Side-chain replacements in a nanobody against ScmD

The target is the SynChlorMet cassette protein ScmD from Methanomicrobiales.

Target sequence: MTNQISIPTPGSQISLREEFDDWALLFNPDTGKAVGLTPTGVTIWKSLNEGKDLNGIIAQIQDEYENLPDDLTEDIKNFLDQIVRLGYAQVR

Starting nanobody, numbered sequentially along the chain: QLQLVESGGGLVQAGGSLRLSCTASGYPYAMGWFRQGPGKEREFVALIDWISGRTYYADSVKGRFTISRDNAKNTLYLQMNSLKSEDTAVYYCAAPANFLDPFLPFAYWGKGTRVTVSS

Backbone model:
Amino acid sequence: MTNQISIPTPGSQISLREEFDDWALLFNPDTGKAVGLTPTGVTIWKSLNEGKDLNGIIAQIQDEYENLPDDLTEDIKNFLDQIVRLGYAQVR
Amino acid sequence: QLQLVESGGGLVQAGGSLRLSCTASGYPYAMGWFRQGPGKEREFVALIDWISGRTYYADSVKGRFTISRDNAKNTLYLQMNSLKSEDTAVYYCAAPANFLDPFLPFAYWGKGTRVTVSS
């Protein structure tokens, strides 16, 4: 899998509200909308805020468990695409 | 589209136990249990992240309920012990579309299985 696609940057206005250590909501004050994140979704979001690239995100998730979906990389890309489409992050 | 089918609900005496099951039609990135009691809003019960295996519980069920899974069968379980009358509800299995769910909290829902705890 290539890293040629730019990793999106979380919007500075977007707040993360953690309900449990690893479960959370993203809130966009510009739209007034919120969206839920699974614990893995929270890991990805925090990794984006830490500046990790796609390989770094994959490595973080792989460190937590070995029983992963066959298409983890594509699932991460779909997640990244969704947060951009929903207004939570931007690609330059 | 992910399909979720719950089973295991029924009538049980207070202090008793039940085990609920939910089978997903494909790989579920996370799965959880929610419930809706008579005249109440739907509330969170328990959650498992399918990738990490980490579990989370509502305070009202901690120590009494145990969530677990069978990865090979894409099946989620809820072992409910020390049941109380306030646990009476329709229990729903739910899963996200992926790691993000714009239909807070989850995109896919089962039809529910009824649990009645009699005193």

Every structure and every verdict on binding here comes from a prediction, and none has been measured.

The first variant carries F103R, at a binder position where the phenylalanine has no steady contact with the target. It looks like a better binder than the starting design in the prediction, and becomes the current lead. The arginine only grazes target W23, while binder D49, N98 and F99 pick up contacts and I51, L100 and F106 lose some. The benefit may come from the loop settling differently, since the arginine's own contact explains little.

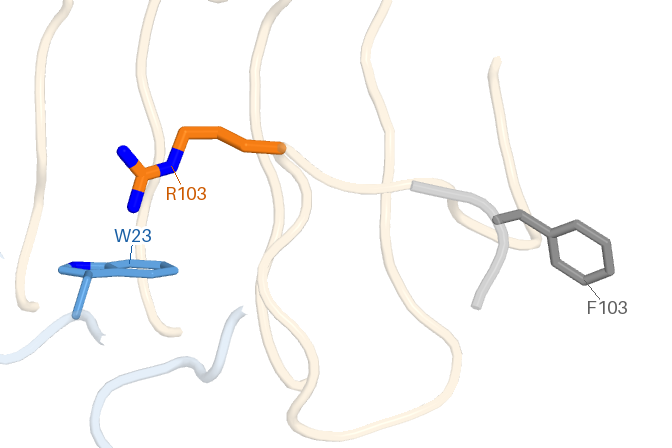
F103R near target W23, with the old binder laid onto the new pose, the old side chain in gray, the new one in orange and the target in blue. Dashes in these pictures mark polar contacts in a single prediction; the discussion ignores those that don't recur across predictions.

Next come Y29L and Y56R together. In the current lead, binder Y29 lies against target P69 and D75 and hydrogen bonds to D75, while binder Y56 touches target F20. With both replacements, predicted affinity rises, and both are carried forward. L29 still touches D75 but cannot hydrogen bond to it. R56 rests against target W23 and forms a salt bridge with target E19. A positive charge plausibly suits this acidic stretch, though this variant alone cannot divide the credit.

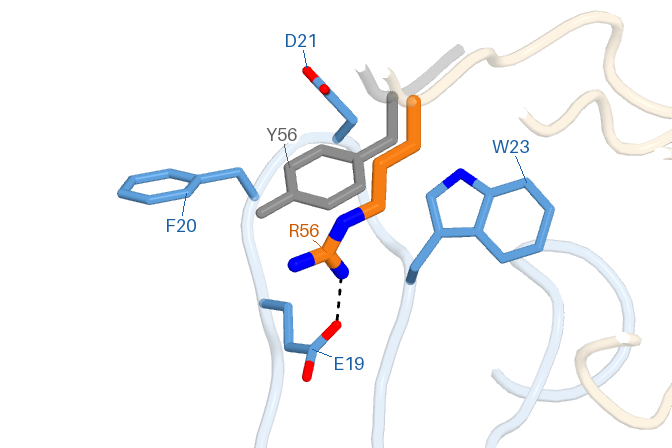
Y56R with target E19, F20, D21 and W23.

P96T and L100F change a binder proline with no steady contact in the current lead and a leucine that touches target V35 and Q82. Modelled recognition of the target improves, and the pair is kept. T96 also makes no steady contact, but F100 spreads across target V35, L37, F79, Q82, I83 and L86. The larger ring probably fills this mostly hydrophobic patch between strand and helix better, although a contribution from T96 cannot be excluded.

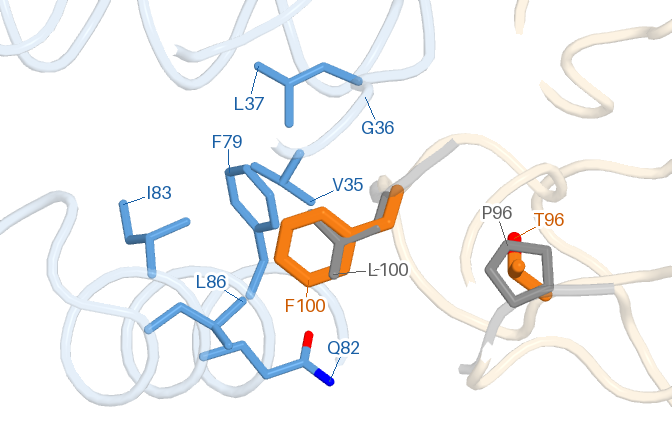
L100F and P96T with target V35, L37, F79, Q82, I83 and L86.

The following variant combines S52D and F99L. Binder S52 touches target Y65. Binder F99 hydrogen bonds through its backbone to target T38 and sets its ring among target T40, G41, I44, D75, I76 and F79. Predicted affinity is severely compromised, so the current lead stays. The model cannot place this variant reliably, which leaves no new contacts to read. The lost ring, an added negative charge near an acidic surface, or both could be responsible.

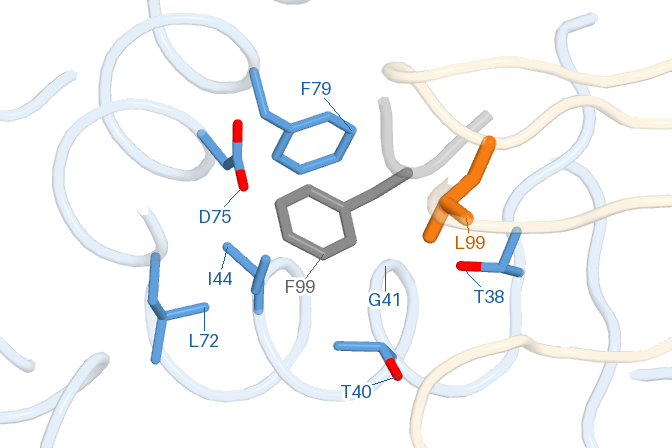
F99L laid onto the earlier design's pose, with target T38, T40, G41, I44, D75 and F79.

F99V alone replaces that same ring, which sits between the target helices bearing T40 and F79. This variant looks like a far worse binder than the current lead in the prediction and is dropped. Again no reliable pose emerges. Valine is probably too short to fill the space, and its branching close to the backbone may also disturb the loop.

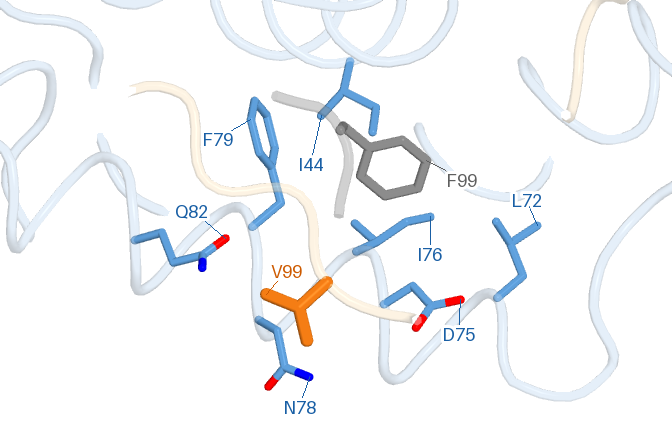
F99V laid onto the earlier design's pose, with target I44, L72, D75, I76 and F79.

F100N replaces the neighbouring binder ring, which covers the target patch around V35, L37 and F79. Should the binder carry it, affinity is expected to fall steeply, so F100 stays. The asparagine merely brushes target G36. A small polar amide is presumably a poor partner for these hydrophobic side chains.

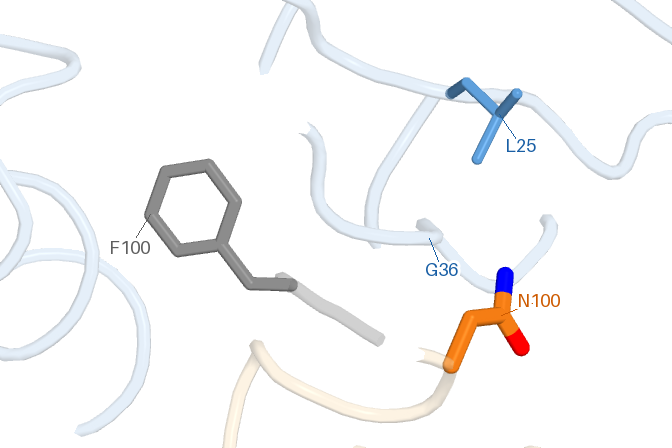
F100N with target L25 and G36, the old binder laid onto the new pose.

L29Y puts the starting tyrosine back where the binder's leucine touches target D75. Predicted recognition is improved over the current lead, and the tyrosine is kept. It again reaches target P69 and hydrogen bonds to D75, which likely explains the gain, and binder N98 adds a hydrogen bond to target Q82. This suggests that Y56R drove the earlier paired improvement despite Y29L.

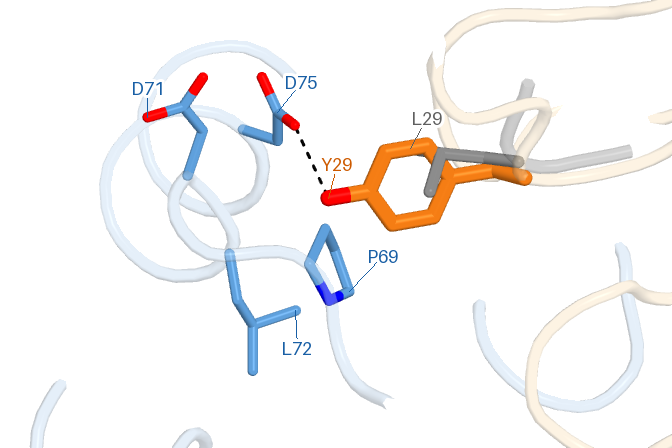
L29Y with target P69, D71, L72 and D75.

L47N changes a binder framework leucine that leans on target W23. Computed affinity is compromised, and the leucine is retained. The asparagine still touches W23, but binder R56 no longer lies against target E19. A polar amide probably gains less than leucine does from being buried against a tryptophan.

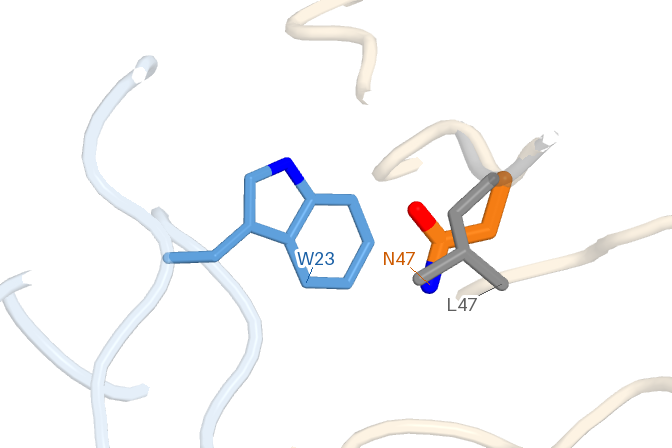
L47N beside target W23.

A30L enlarges a binder alanine that only just reaches target T38. In the model this looks like a worse binder than the current lead, and it is set aside. The leucine contacts target W23 and T38, but binder R56, N98 and L104 lose contacts with target E19, Q82 and V35, respectively. Other contacts appear too, so the cause is uncertain, but the added bulk may nudge the interface out of its preferred fit.

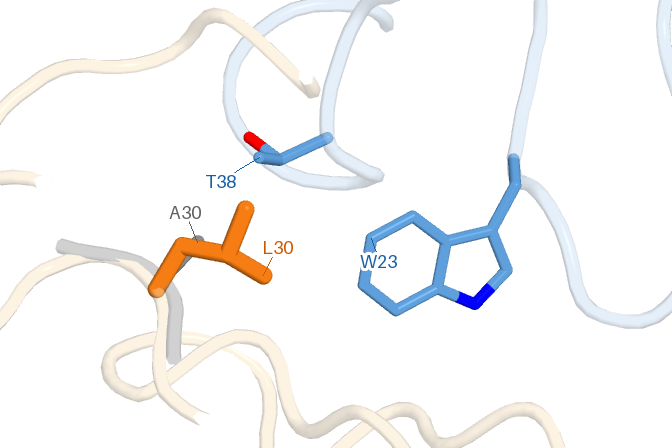
A30L with target W23 and T38.

F100M puts a flexible chain in place of the binder ring that now touches target V35, L37, F79, Q82 and I83. Affinity is predicted to fall, and the current lead stands. Methionine holds on to V35, F79 and Q82 but misses L37 and I83. The penalty is milder than with asparagine, suggesting that hydrophobicity does part of the job and the ring's breadth does the rest.

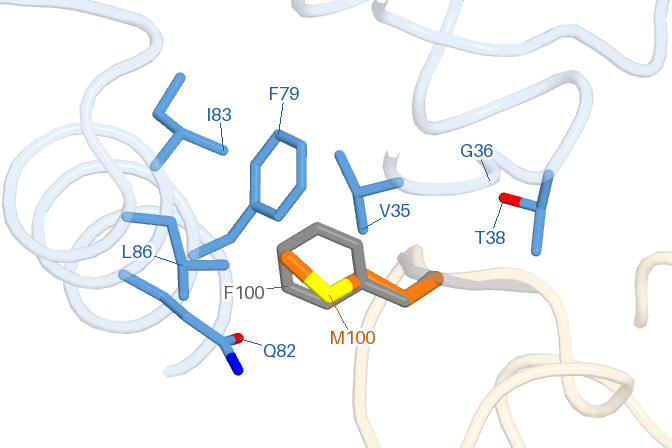
F100M with target V35, F79, Q82, I83 and L86.

L47W and R56N come as a pair. Both original binder residues touch target W23, and R56 also lies against target E19 and, in the current lead, forms a salt bridge with target D21. Modelled recognition is far poorer, so neither is kept. Both new residues still reach W23, but the salt bridge is gone and binder D49 loses its hydrogen bond to the backbone of target T40. Lost charge pairing and crowding by the new tryptophan are both plausible causes.

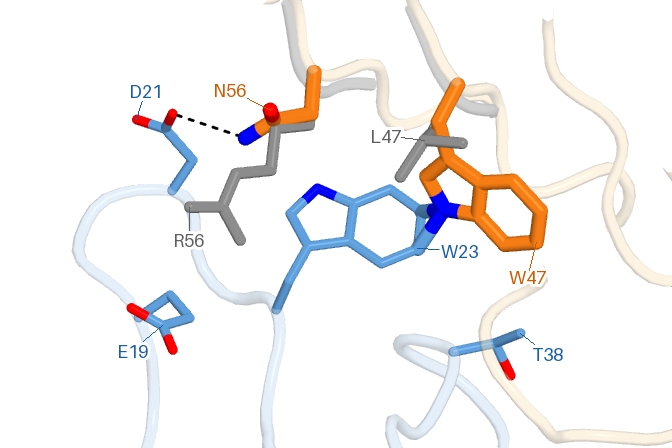
R56N and L47W with target E19, D21, W23 and T38.

D49N swaps an acid for an amide of similar shape. Binder D49 sits against target W23, T38 and P39 and hydrogen bonds to both the backbone and side chain of target T40. Predicted affinity is badly compromised, and the aspartate stays. N49 remains against W23 and P39 but makes neither hydrogen bond. T40 lies at the start of a helix, where exposed backbone NH groups generally favor a carboxylate, which may be why so small a change costs so much.

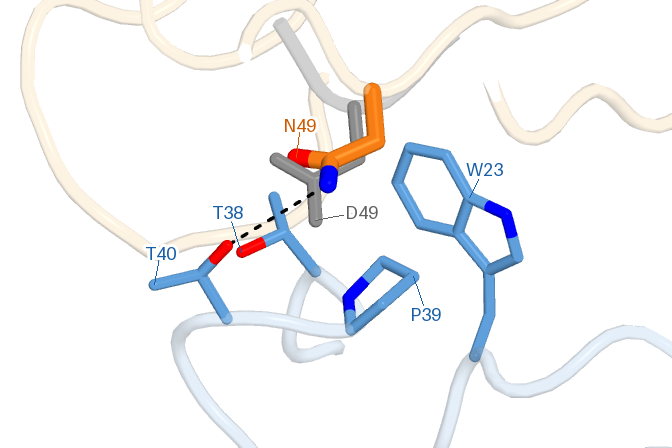
D49N with target W23, T38, P39 and T40.

Another variant joins R54S with F100L. Binder R54 touches target P39 and forms a salt bridge with target D22, while binder F100 occupies its hydrophobic patch. The prediction makes this a far worse binder than the current lead, and it is dropped. S54 keeps only P39, and L100 misses target L37 and I83, as methionine does. Both losses probably matter, but their shares cannot be separated.

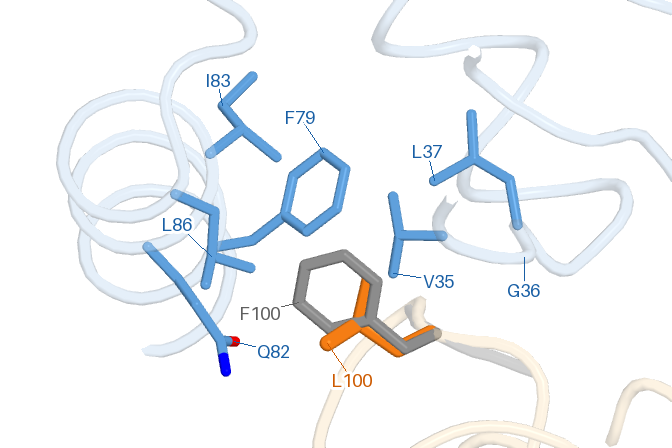
F100L with target V35, L37, F79, Q82 and I83.

Y27R and N98R replace a binder tyrosine resting on target P69 and an asparagine hydrogen bonded to target Q82. With these arginines, affinity is expected to drop sharply, so the current lead is unchanged. R27 forms salt bridges with target D71 and D75, while R98 hardly reaches Q82. The binder shifts on the target, and its Y29 loses hold of P69 and D75. The new salt bridges apparently do not make up for what is displaced.

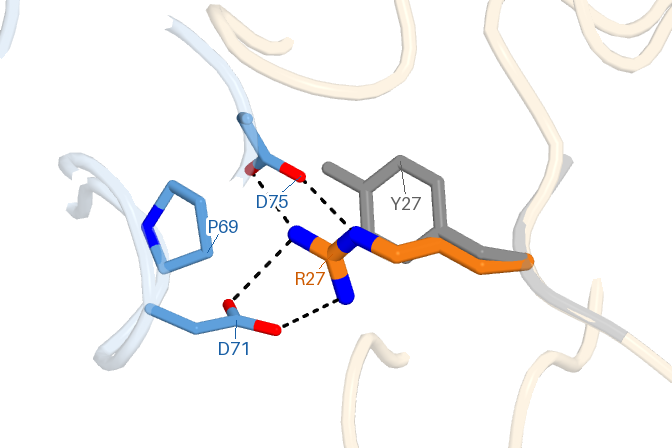
Y27R with target P69, D71 and D75, the old binder laid onto the new pose.

F99L is then paired with F106Y. Binder F99 fills the space between the target helices, and binder F106 touches target L86. Computed recognition is much poorer than in the current lead, and the pair is discarded. L99 keeps the backbone hydrogen bonds to target T38 and touches T40 and F79, but loses G41, I44, D75 and I76. Y106 skims target V35 and L86. An underfilled pocket at binder position 99 would fit the other variants that remove this ring.

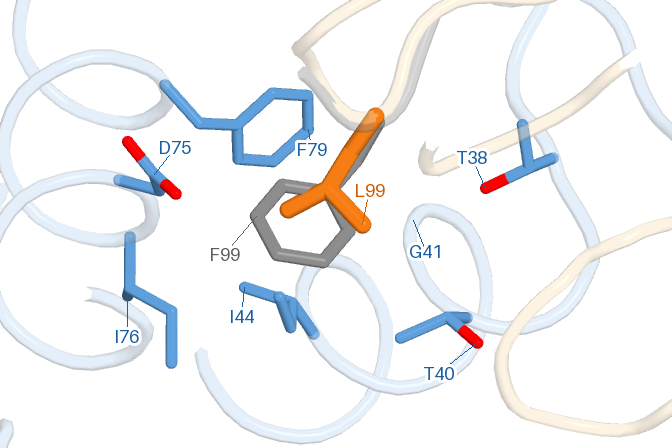
F99L with target T38, T40, G41, I44, D75, I76 and F79.

L104G removes a binder side chain that lies against target V35. Predicted affinity is improved, and this variant becomes the current lead. Glycine has no steady contact of its own, but binder F100 regains target L86 and binder P102 meets target W23, while binder N98 gives up its hydrogen bond to target Q82. Less bulk or more backbone freedom may let the loop seat better.

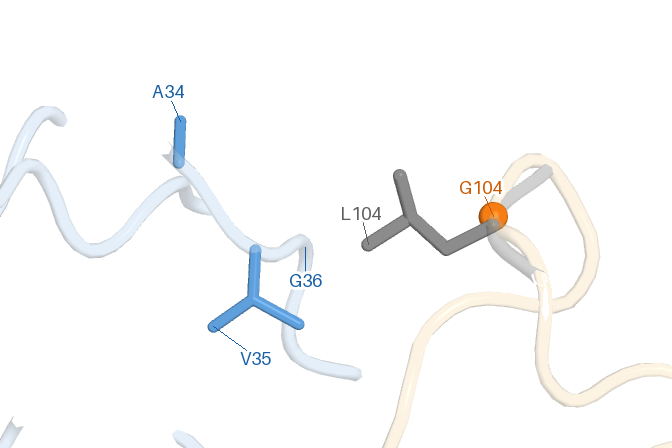
L104G with target A34, V35 and G36.

G104S adds a small polar side chain to that binder glycine, which has no lasting contact with the target. In the model it looks like neither a better nor a worse binder, so glycine stays. Serine brushes target V35, and binder P102 loses target W23. Since serine does as well, small size seems a likelier advantage here than glycine's special flexibility.

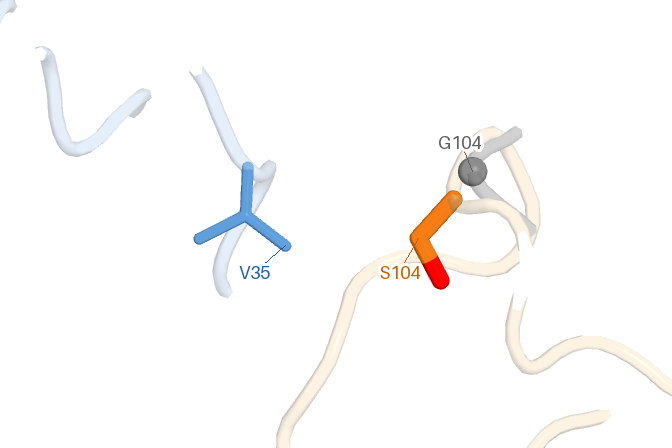
G104S beside target V35.

F106Y alone adds a hydroxyl to the binder ring touching target L86. Affinity is predicted to hold steady, and phenylalanine is retained. Tyrosine makes only glancing contact with target V35, Q82 and L86, as might be expected at a tolerant edge of the interface. This points to F99L as the main liability in their earlier pairing.

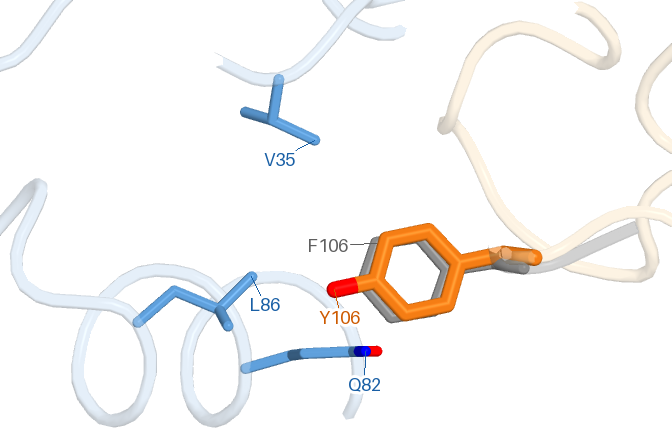
F106Y with target V35, Q82 and L86.

F100I and D101L alter adjacent binder residues. F100 covers target V35, L37, F79, Q82, I83 and L86. D101 touches target W23, G36 and L37, pairs backbone to backbone with G36, and sits near the like charge of target E19. Predicted recognition is poorer than in the current lead, and neither is adopted. L101 keeps the backbone bond and adds target T38, but I100 misses L37, I83 and L86, and binder R103 loses a salt bridge with E19. Any relief from charge repulsion seems to be outweighed, although D101L is not tested alone.

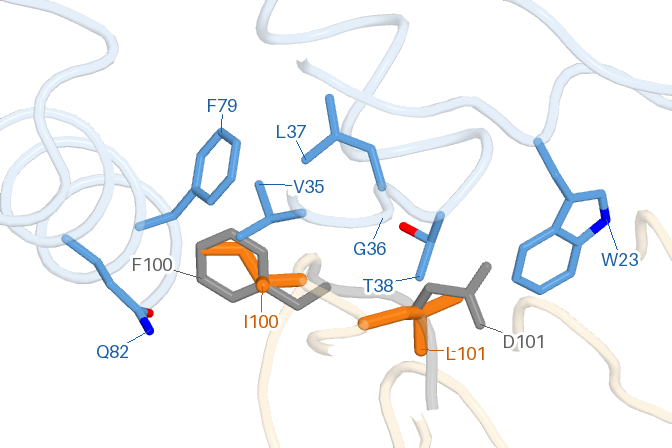
F100I and D101L with target W23, V35, G36, L37, T38, F79 and Q82.

The best design overall is the L104G variant, which differs from the start by Y56R, P96T, L100F, F103R and L104G. It is predicted to bind far better than the starting nanobody, and its interface is modelled with confidence.

Final sequence: QLQLVESGGGLVQAGGSLRLSCTASGYPYAMGWFRQGPGKEREFVALIDWISGRTRYADSVKGRFTISRDNAKNTLYLQMNSLKSEDTAVYYCAATANFFDPRGPFAYWGKGTRVTVSS

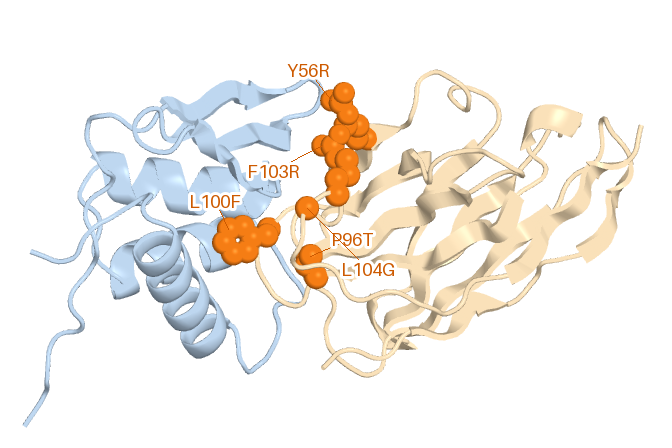
The whole final complex, with the target in pale blue, the binder in pale orange and the side chains that differ from the start as orange spheres.

Against this target, the predictions favor a binder with phenylalanine at both 99 and 100. F99 fits among target T40, G41, I44, I76 and F79, and F100 covers target V35, L37, F79, Q82, I83 and L86. Backbone hydrogen bonds from binder 99 and 101 to target T38 and G36 hold this loop alongside the target.

Around that core, the predictions favor an aspartate at binder 49 to hydrogen bond with target T40, a tyrosine at 29 for target P69 and D75, and a leucine at 47 against target W23. Arginines at binder 54, 56 and 103 complement the acidic stretch, with R54 pairing with target D22 and the others with target E19. Small residues are preferred at binder 30 and 104, while 106 accepts either phenylalanine or tyrosine.

The changes to avoid in the binder, going by these predictions, are aliphatic or polar substitutes for the core rings, an amide at 47 or 49, and extra bulk at 30. Paired replacements that remove R54 or R56 also fare badly, as does adding arginines at 27 and 98 together, so positive charge appears to help only where it leaves the rest of the fit intact.